A phenylalanine on a surface helix of profilin from Orbiliaceae was the landmark of this site, its ring surrounded by side chains from all three helices of a 63-residue minibinder. All structures here, and every gain or loss in binding, were computed rather than measured.

Target sequence: MSWQSYVDTSLLSSHKIDKAAIFSADGESVWATTPGFNITPETVKFFAANYDSLDSFFSKSTNIGEAKYVCIAQEPAGDGAYLRHGKMGVVIIKTKQALIIAHHPDTVERYDATKVTVALATYLTSVGY

Starting binder: ESEKEKAAKILVKLLVEAMGGSISEEQARAIWDDYEEVGVFDSVKELAKSFLRNILKIKKRRQ

Co-folded model of the target and the binder:
Amino acid sequence: MSWQSYVDTSLLSSHKIDKAAIFSADGESVWATTPGFNITPETVKFFAANYDSLDSFFSKSTNIGEAKYVCIAQEPAGDGAYLRHGKMGVVIIKTKQALIIAHHPDTVERYDATKVTVALATYLTSVGY
Amino acid sequence: ESEKEKAAKILVKLLVEAMGGSISEEQARAIWDDYEEVGVFDSVKELAKSFLRNILKIKKRRQ
């Protein structure tokens, strides 16, 4: 299965995630993305470098697209990081080799988006990513 | 002075203390302002609770 099909089939087809991307764990390479999911390379590298330092995402806000997001949770040993803008959110999970970033629209609850994203992260981990 | 401003002043100082001085009061205030701006919270009470929860997690991790 290609990296783009993980985005399309595992995330977007759930109808819980409307935009997503998968990067290398160091944030240096894009492996797949939804067209129009505008995350700067600088932001991706910040996520990759700081994922395991729990106070780091809380210490500043992050622009994704035209909206500013704040960190609600950063639990690398749990369900990953979660950033919020209004009722929209972004789930971020770093595995051994991949960084998954999944956005949910304001019609979807955090838990539903997190569950789908964790399921993909768990699968990728189980096959060595 | 509003209840929101009173809460902000207290919690901003607590964040600076929790971070061990690694951020300034001005930086901590910007974080509070960003939380308010993003419109996640229905009330000052809920904003303050969320902000305090993160402060307490930071303190726990730094023990």

At the start, binder residues Leu15, Ile31, Tyr35, Phe51, Asn54 and Ile58 gathered around that ring, target Phe58. The end of binder helix 2 reached across target Lys68 and Val70 to the Gly86 loop, while helix 3 met target Leu54, Asp55 and Glu75.

The first mutation, E37F, replaced a helix 2 glutamate that formed a salt bridge with target Lys68. For binding to the target, it was predicted to be detrimental. The variant could not be placed reliably, so its contacts were unknown, though a phenyl ring could not have preserved the charge pair.

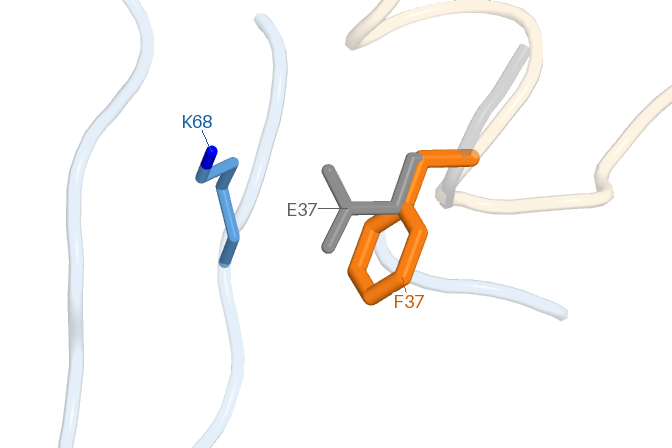
E37F beside target Lys68, with the old side chain gray, the new one orange and target residues blue. The close-ups each come from a single predicted structure, whose polar contacts are dashed; a bond that most other predictions lack is treated as absent in the text.

D34P+F51Q changed Asp34 in helix 2, which hydrogen-bonded to target Ser61 and paired with Lys68, and Phe51 in helix 3, which rested on target Phe58. The binder carrying both was predicted to underperform the running best by a wide margin. No dependable pose emerged. Proline may have disturbed the helix and glutamine may have weakened the hydrophobic cluster, but their effects could not be separated.

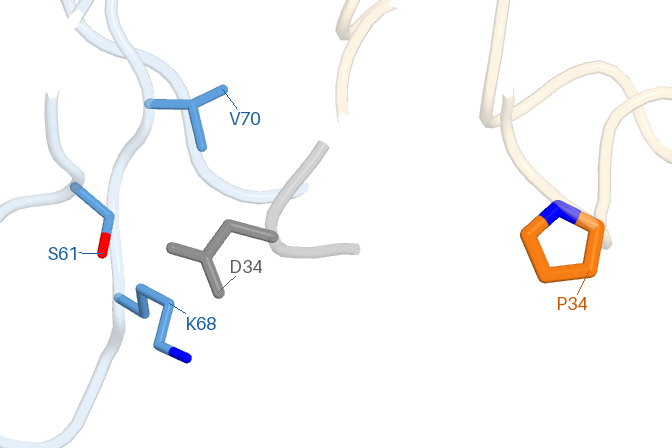
D34P with target Ser61, Lys68 and Val70, the variant laid onto the earlier design's pose.

K57L replaced a helix 3 lysine that formed a salt bridge with target Glu75. Against the target, this variant was computed to perform far better than the running best. Leu57 settled against target Leu54, and binder Arg53 took over the pairing with Glu75. Binder Asn54 also gained contact with target Leu54 and a hydrogen bond to the Cys71 backbone. The likely benefit was added hydrophobic packing with Glu75 still paired. K57L was carried forward.

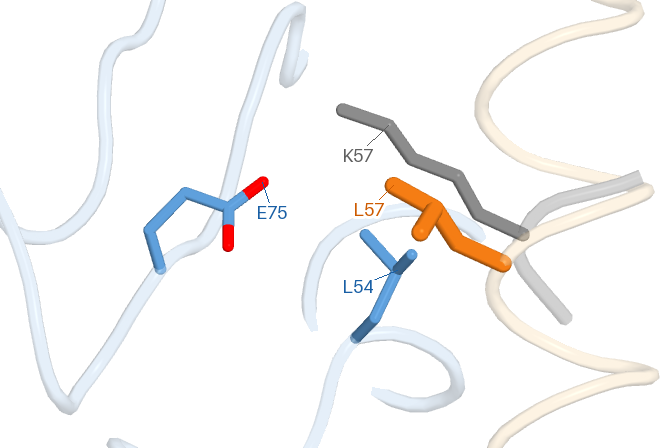
K57L with target Leu54 and Glu75.

G39A added a methyl group at the end of helix 2, where glycine only grazed target Gly86. Once it was introduced, the design became a tighter binder in the prediction. Ala39 lay against target Arg84 and binder Val38 reached target Tyr69, although the binder's Asp34 hydrogen bond to Ser61, Glu37 salt bridge to Lys68 and Asn54 contact with Leu54 were lost. Alanine may have filled a small gap while steadying the helix. The running best now carried K57L+G39A.

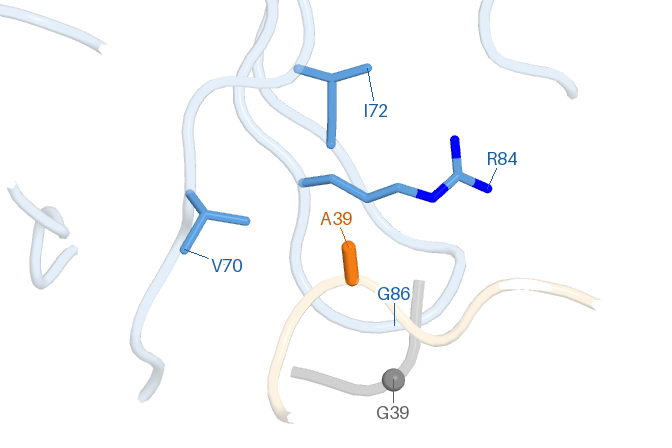
G39A with target Val70, Ile72, Arg84 and Gly86, the old binder laid onto the new pose.

Y35H altered the helix 2 tyrosine that now spanned target Phe58, Val70 and Ile72. The mutation was predicted to be strongly detrimental to binding. The complex was too uncertain to assign contacts. A smaller, more polar ring would plausibly cover these three hydrophobic side chains less well.

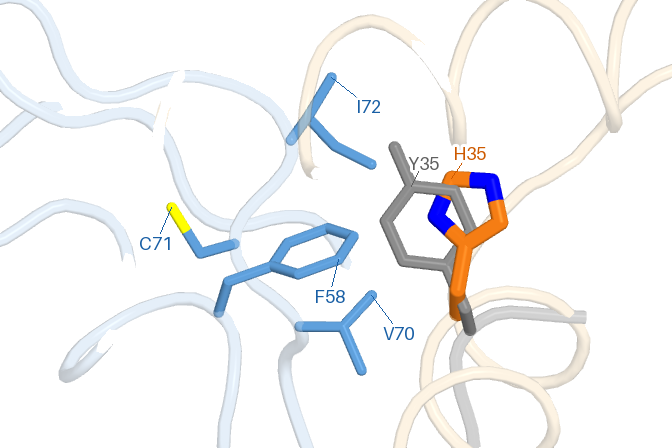
Y35H with target Phe58, Val70, Cys71 and Ile72, the variant laid onto the earlier design's pose.

D42Q neutralized an aspartate in the loop after helix 2 that paired with target Lys87. With this mutation, the modelled binder fell far short of the running best. Gln42 found no lasting partner, and farther away binder Ile31 left target Phe58 and binder Arg61 left target Leu54. The salt bridge may therefore have helped seat the whole binder.

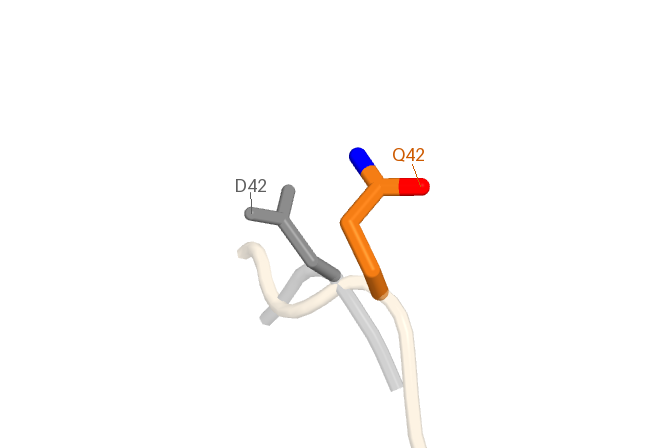
D42Q, with the old binder laid onto the new pose.

M19Q replaced a helix 1 methionine that leaned on target Asp55. Against the target, the variant was predicted to perform worse than the running best. Gln19 only brushed target Asp55 and Ser59. Its amide probably favored water over the surface that methionine had covered.

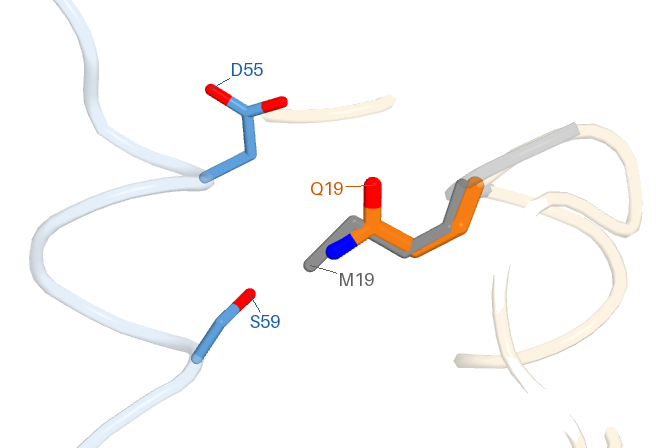
M19Q with target Asp55 and Ser59.

A39T put a branched side chain where binder Ala39 touched target Arg84. With threonine in place, the design became a much weaker binder by the calculation. Thr39 held no consistent contact, and binder Met19, Tyr35 and Val38 lost their respective contacts with target Asp55, Phe58 and Tyr69. Branching close to the backbone may have suited this helix end poorly and shifted the binder.

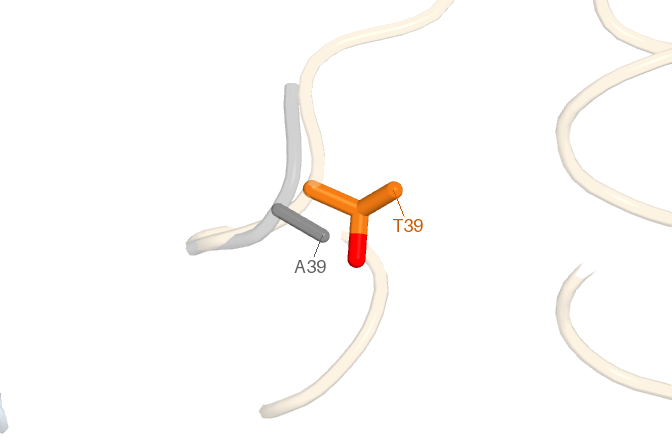
A39T, with the old binder laid onto the new pose.

V40Y+D42W placed two aromatics in the binder loop, where Val40 touched target Gly86 and Asp42 paired with target Lys87. For binding, the pair was computed to be highly detrimental. Tyr40 scarcely reached Gly86, while Trp42 lay on target Ile72 and the Lys87 salt bridge disappeared. Binder Phe41 and Glu37 gained contacts, but Val38 lost target Tyr69 and His85. Losing the charge pair was a plausible cause, as with D42Q, though the tyrosine could also have contributed.

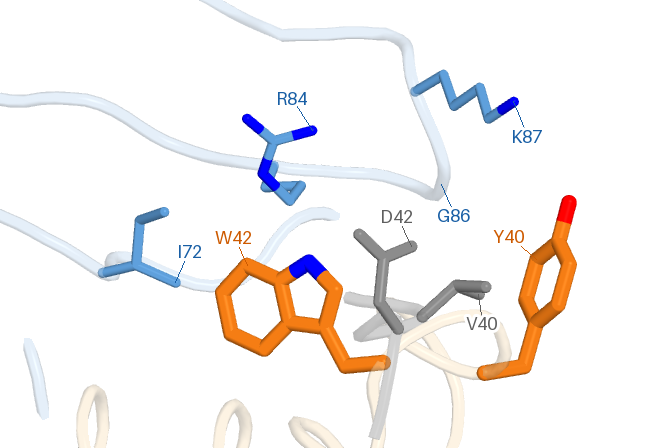
V40Y+D42W with target Ile72, Arg84, Gly86 and Lys87.

N54F replaced the helix 3 asparagine that touched target Phe58 and, in the running best, hydrogen-bonded to the Ile72 backbone. The binder carrying it was expected to underperform the running best severely. Phe54 touched target Leu54, Phe58 and the strand from Cys71 to Gln74, but the hydrogen bond was gone, and binder Tyr35, Ile58 and Arg61 each lost an interaction. Broader packing apparently did not compensate for covering a backbone polar group without a partner.

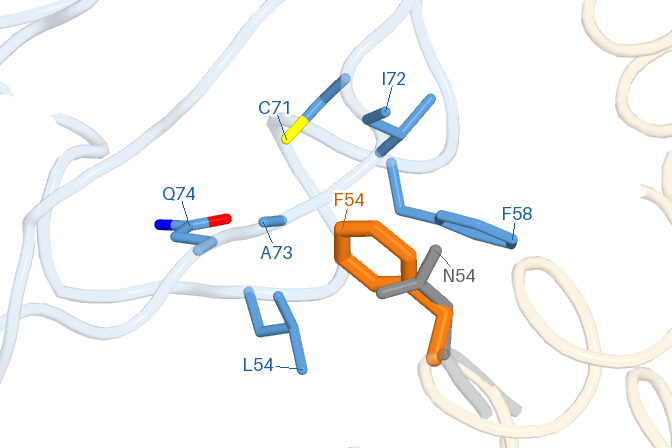
N54F with target Leu54, Phe58, Cys71, Ile72, Ala73 and Gln74.

A39T+N54E changed both the alanine against target Arg84 and the asparagine bonded to target Ile72. Against the target, this variant performed far worse than the running best in the prediction. Thr39 now hydrogen-bonded to Arg84, and Glu54 touched target Phe58 and Ile72 while bonding to the Ala73 backbone. Binder Asp34 and Glu37 recovered earlier contacts, but Asp42 lost its salt bridge, and Tyr35 and Val38 lost some packing. Since A39T alone had fared badly, the glutamate's share was unclear.

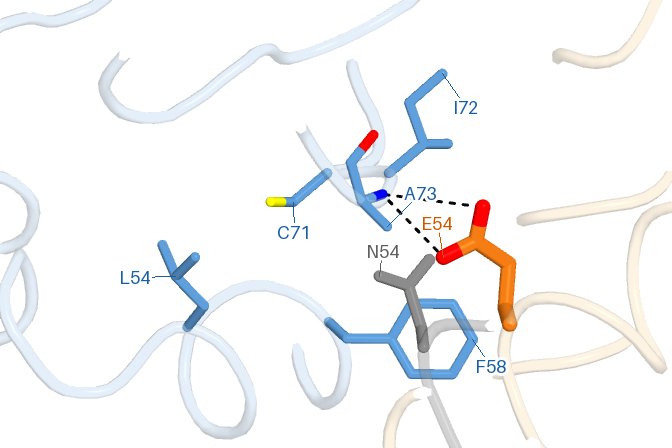
N54E with target Leu54, Phe58, Cys71, Ile72 and Ala73.

N54Y put a hydroxyl-bearing ring in place of the same asparagine, beside target Phe58 and Ile72. Once it was introduced, predicted binding became much weaker. Tyr54 contacted target Leu54, Phe58, Cys71 and Ile72 and hydrogen-bonded to Gln74. Binder Tyr35 lost target Val70, binder Arg61 lost the Gln74 backbone, and binder Arg53 came near the like-charged target Arg110. The ring seemed to displace its neighbors without replacing the bond to Ile72.

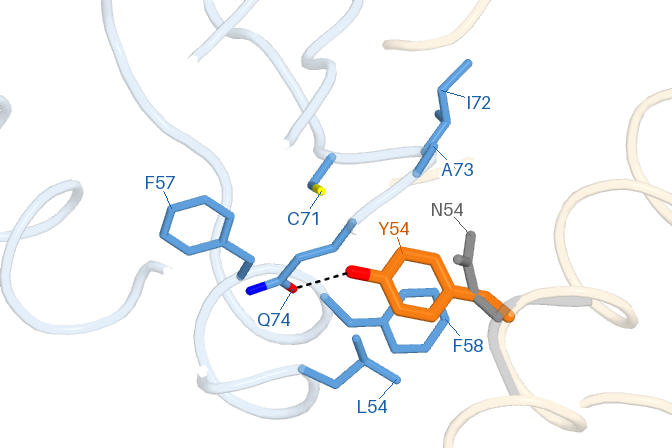
N54Y with target Leu54, Phe57, Phe58 and Cys71 through Gln74.

N54R exchanged that short amide, with its bond to target Ile72, for a long, charged side chain. For binding to the target, the mutation was modelled as detrimental. Arg54 touched target Phe58 and Cys71 and hydrogen-bonded to Gln74 and the Cys71 backbone, while binder Tyr35, Leu57 and Arg61 each lost a contact. Flexibility and a substitute backbone bond may explain why it cost less than the aromatics.

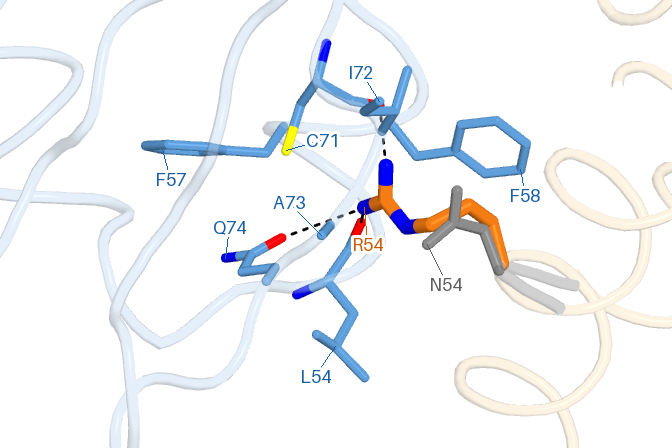
N54R with target Leu54, Phe57, Phe58 and Cys71 through Gln74.

M19F+V40G changed the helix 1 methionine on target Asp55 and the loop valine on target Gly86. The binder carrying both was predicted to outperform the running best. Phe19 covered target Asp55 and Ser59, and the backbones of binder Gly40 and Ala39 hydrogen-bonded to target Lys87 and Arg84, respectively. The ring may have improved packing and glycine may have let the loop approach more closely, but neither was tested alone. Both joined K57L+G39A in the running best.

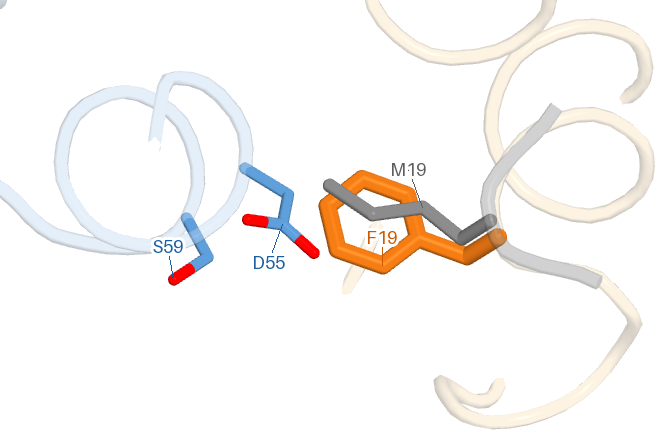
M19F with target Asp55 and Ser59.

L57F enlarged the helix 3 leucine that sat against target Leu54. Against the target, the variant was computed to perform worse than the running best. Phe57 left Leu54 and only skimmed target Gln74 and Glu75, and binder Arg61 lost a hydrogen bond to Gln74. Leucine's shape, as well as its hydrophobicity, seemed to matter.

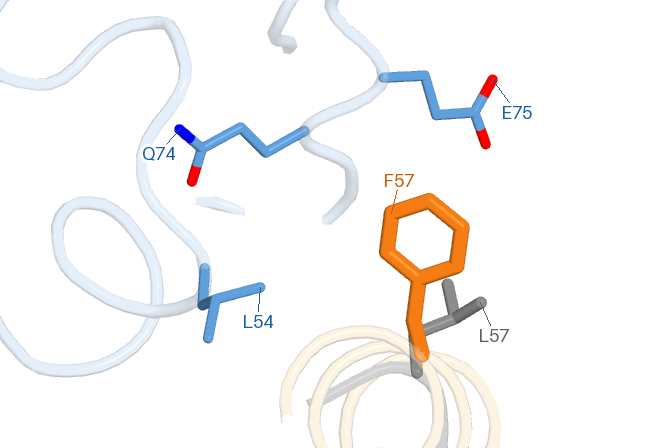
L57F with target Leu54, Gln74 and Glu75.

F41K+N54M altered two binder residues that met target Ile72: loop Phe41 through packing, and Asn54 through its bond to the backbone. Once both were introduced, the design was expected to bind much more weakly. Lys41 had no stable contact and Met54 touched only target Phe58, from which binder Leu15, Ile31 and Tyr35 withdrew. New hydrogen bonds from binder Asp34 and Tyr35 apparently could not offset the loosened cluster, and either mutation might have been responsible.

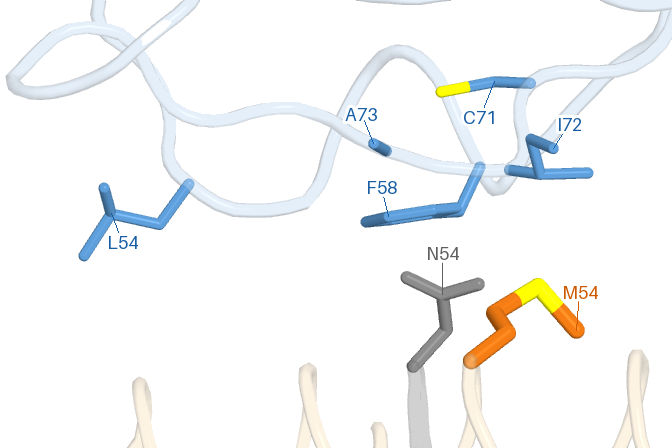
N54M with target Leu54, Phe58, Cys71, Ile72 and Ala73.

N54F was then made in the updated running best, where Asn54 still touched target Phe58 and bonded to Ile72. Its predicted effect on binding was strongly detrimental. Phe54 lay against target Phe58, Cys71, Ile72 and Ala73, and binder Arg61 lost its hydrogen bonds to target Gln74. The same result in two backgrounds suggested that this position needed its short polar side chain.

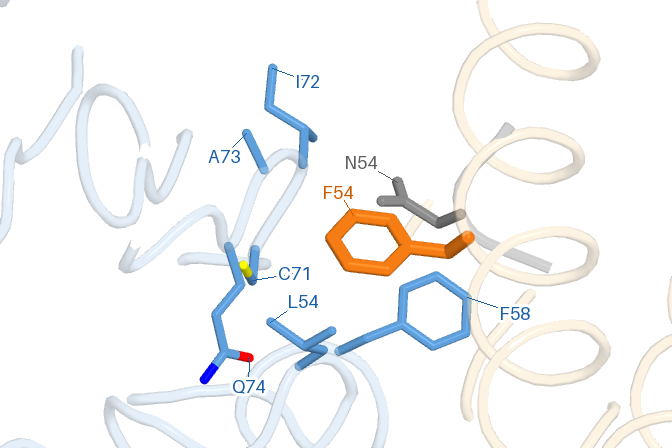
N54F with target Leu54, Phe58 and Cys71 through Gln74.

V38T swapped a methyl for a hydroxyl in helix 2, where valine nestled among target Lys68, Tyr69, Val70 and His85 and shared a backbone hydrogen bond with Gly86. The binder carrying it greatly underperformed the running best in predicted binding. It adopted a different pose, with Thr38 against target Tyr111. Because the two side chains are similar in shape, the cost of burying a hydroxyl was a likely cause.

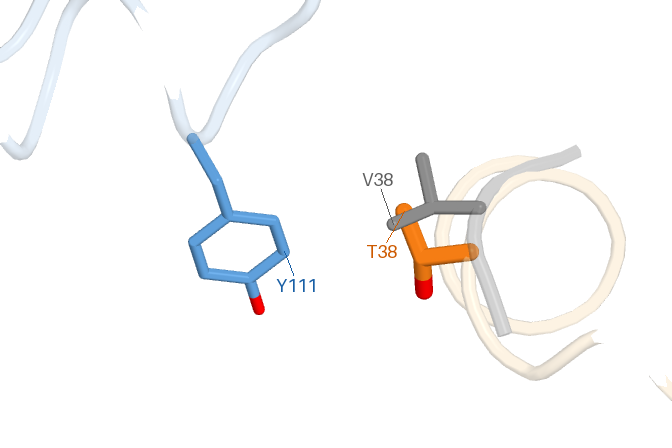
V38T with target Tyr111, the old binder laid onto the new pose.

I58Y replaced the helix 3 isoleucine that contacted target Leu54, Asp55 and Phe58. Against the target, this variant was predicted to perform far worse than the running best. Tyr58 kept only Asp55, while binder Ile31 lost target Phe58, binder Leu57 lost target Leu54, and binder Arg61 lost a bond to Gln74. The ring was probably too large for the space that isoleucine had filled.

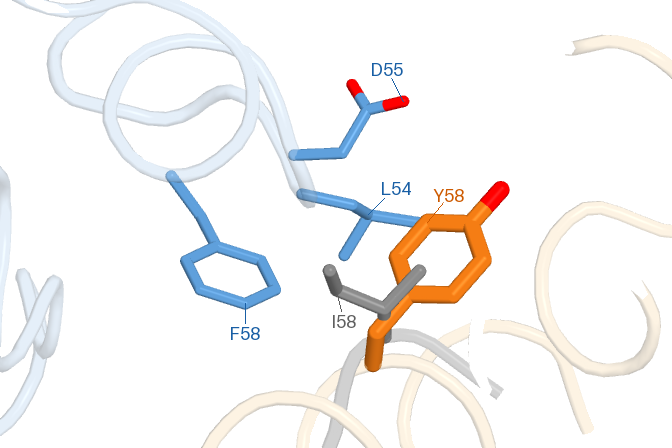
I58Y with target Leu54, Asp55 and Phe58.

The best design overall was M19F+G39A+V40G+K57L, which had a confidently modelled interface and was predicted to bind far better than the starting binder.

Final binder: ESEKEKAAKILVKLLVEAFGGSISEEQARAIWDDYEEVAGFDSVKELAKSFLRNILLIKKRRQ

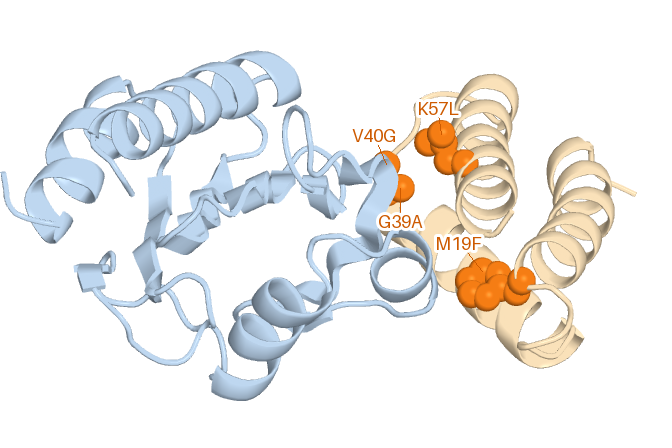
The final complex, with the target pale blue, the binder pale orange and the side chains that differ from the start as orange spheres.

The predictions favored a closely fitted hydrophobic collar around target Phe58, built from binder Leu15, Ile31, Tyr35, Phe51 and Ile58 and extended onto target Leu54 by Leu57, the largest single gain. Within that collar, binder position 54 did best as asparagine, bonded to the target backbone. At the end of helix 2, they favored nonpolar valine at 38 and small, unbranched alanine at 39. In the loop, Phe41 covered target Ile72, and an acid at 42 was preferred opposite target Lys87. Phe19 and Gly40 were favored as a pair. Binder Asp34, Arg53 and Arg62 supplied further salt bridges to target Lys68, Glu75 and Asp55, respectively.

The predictions disfavored aromatic rings at binder positions 37, 54, 57 and 58, more polar replacements at 19, 35 and 38, threonine at 39, and removal of the charge at 42. A side chain that touched more of the target brought no predicted gain when it sacrificed the backbone hydrogen bond at Ile72 and cost its neighbors their contacts.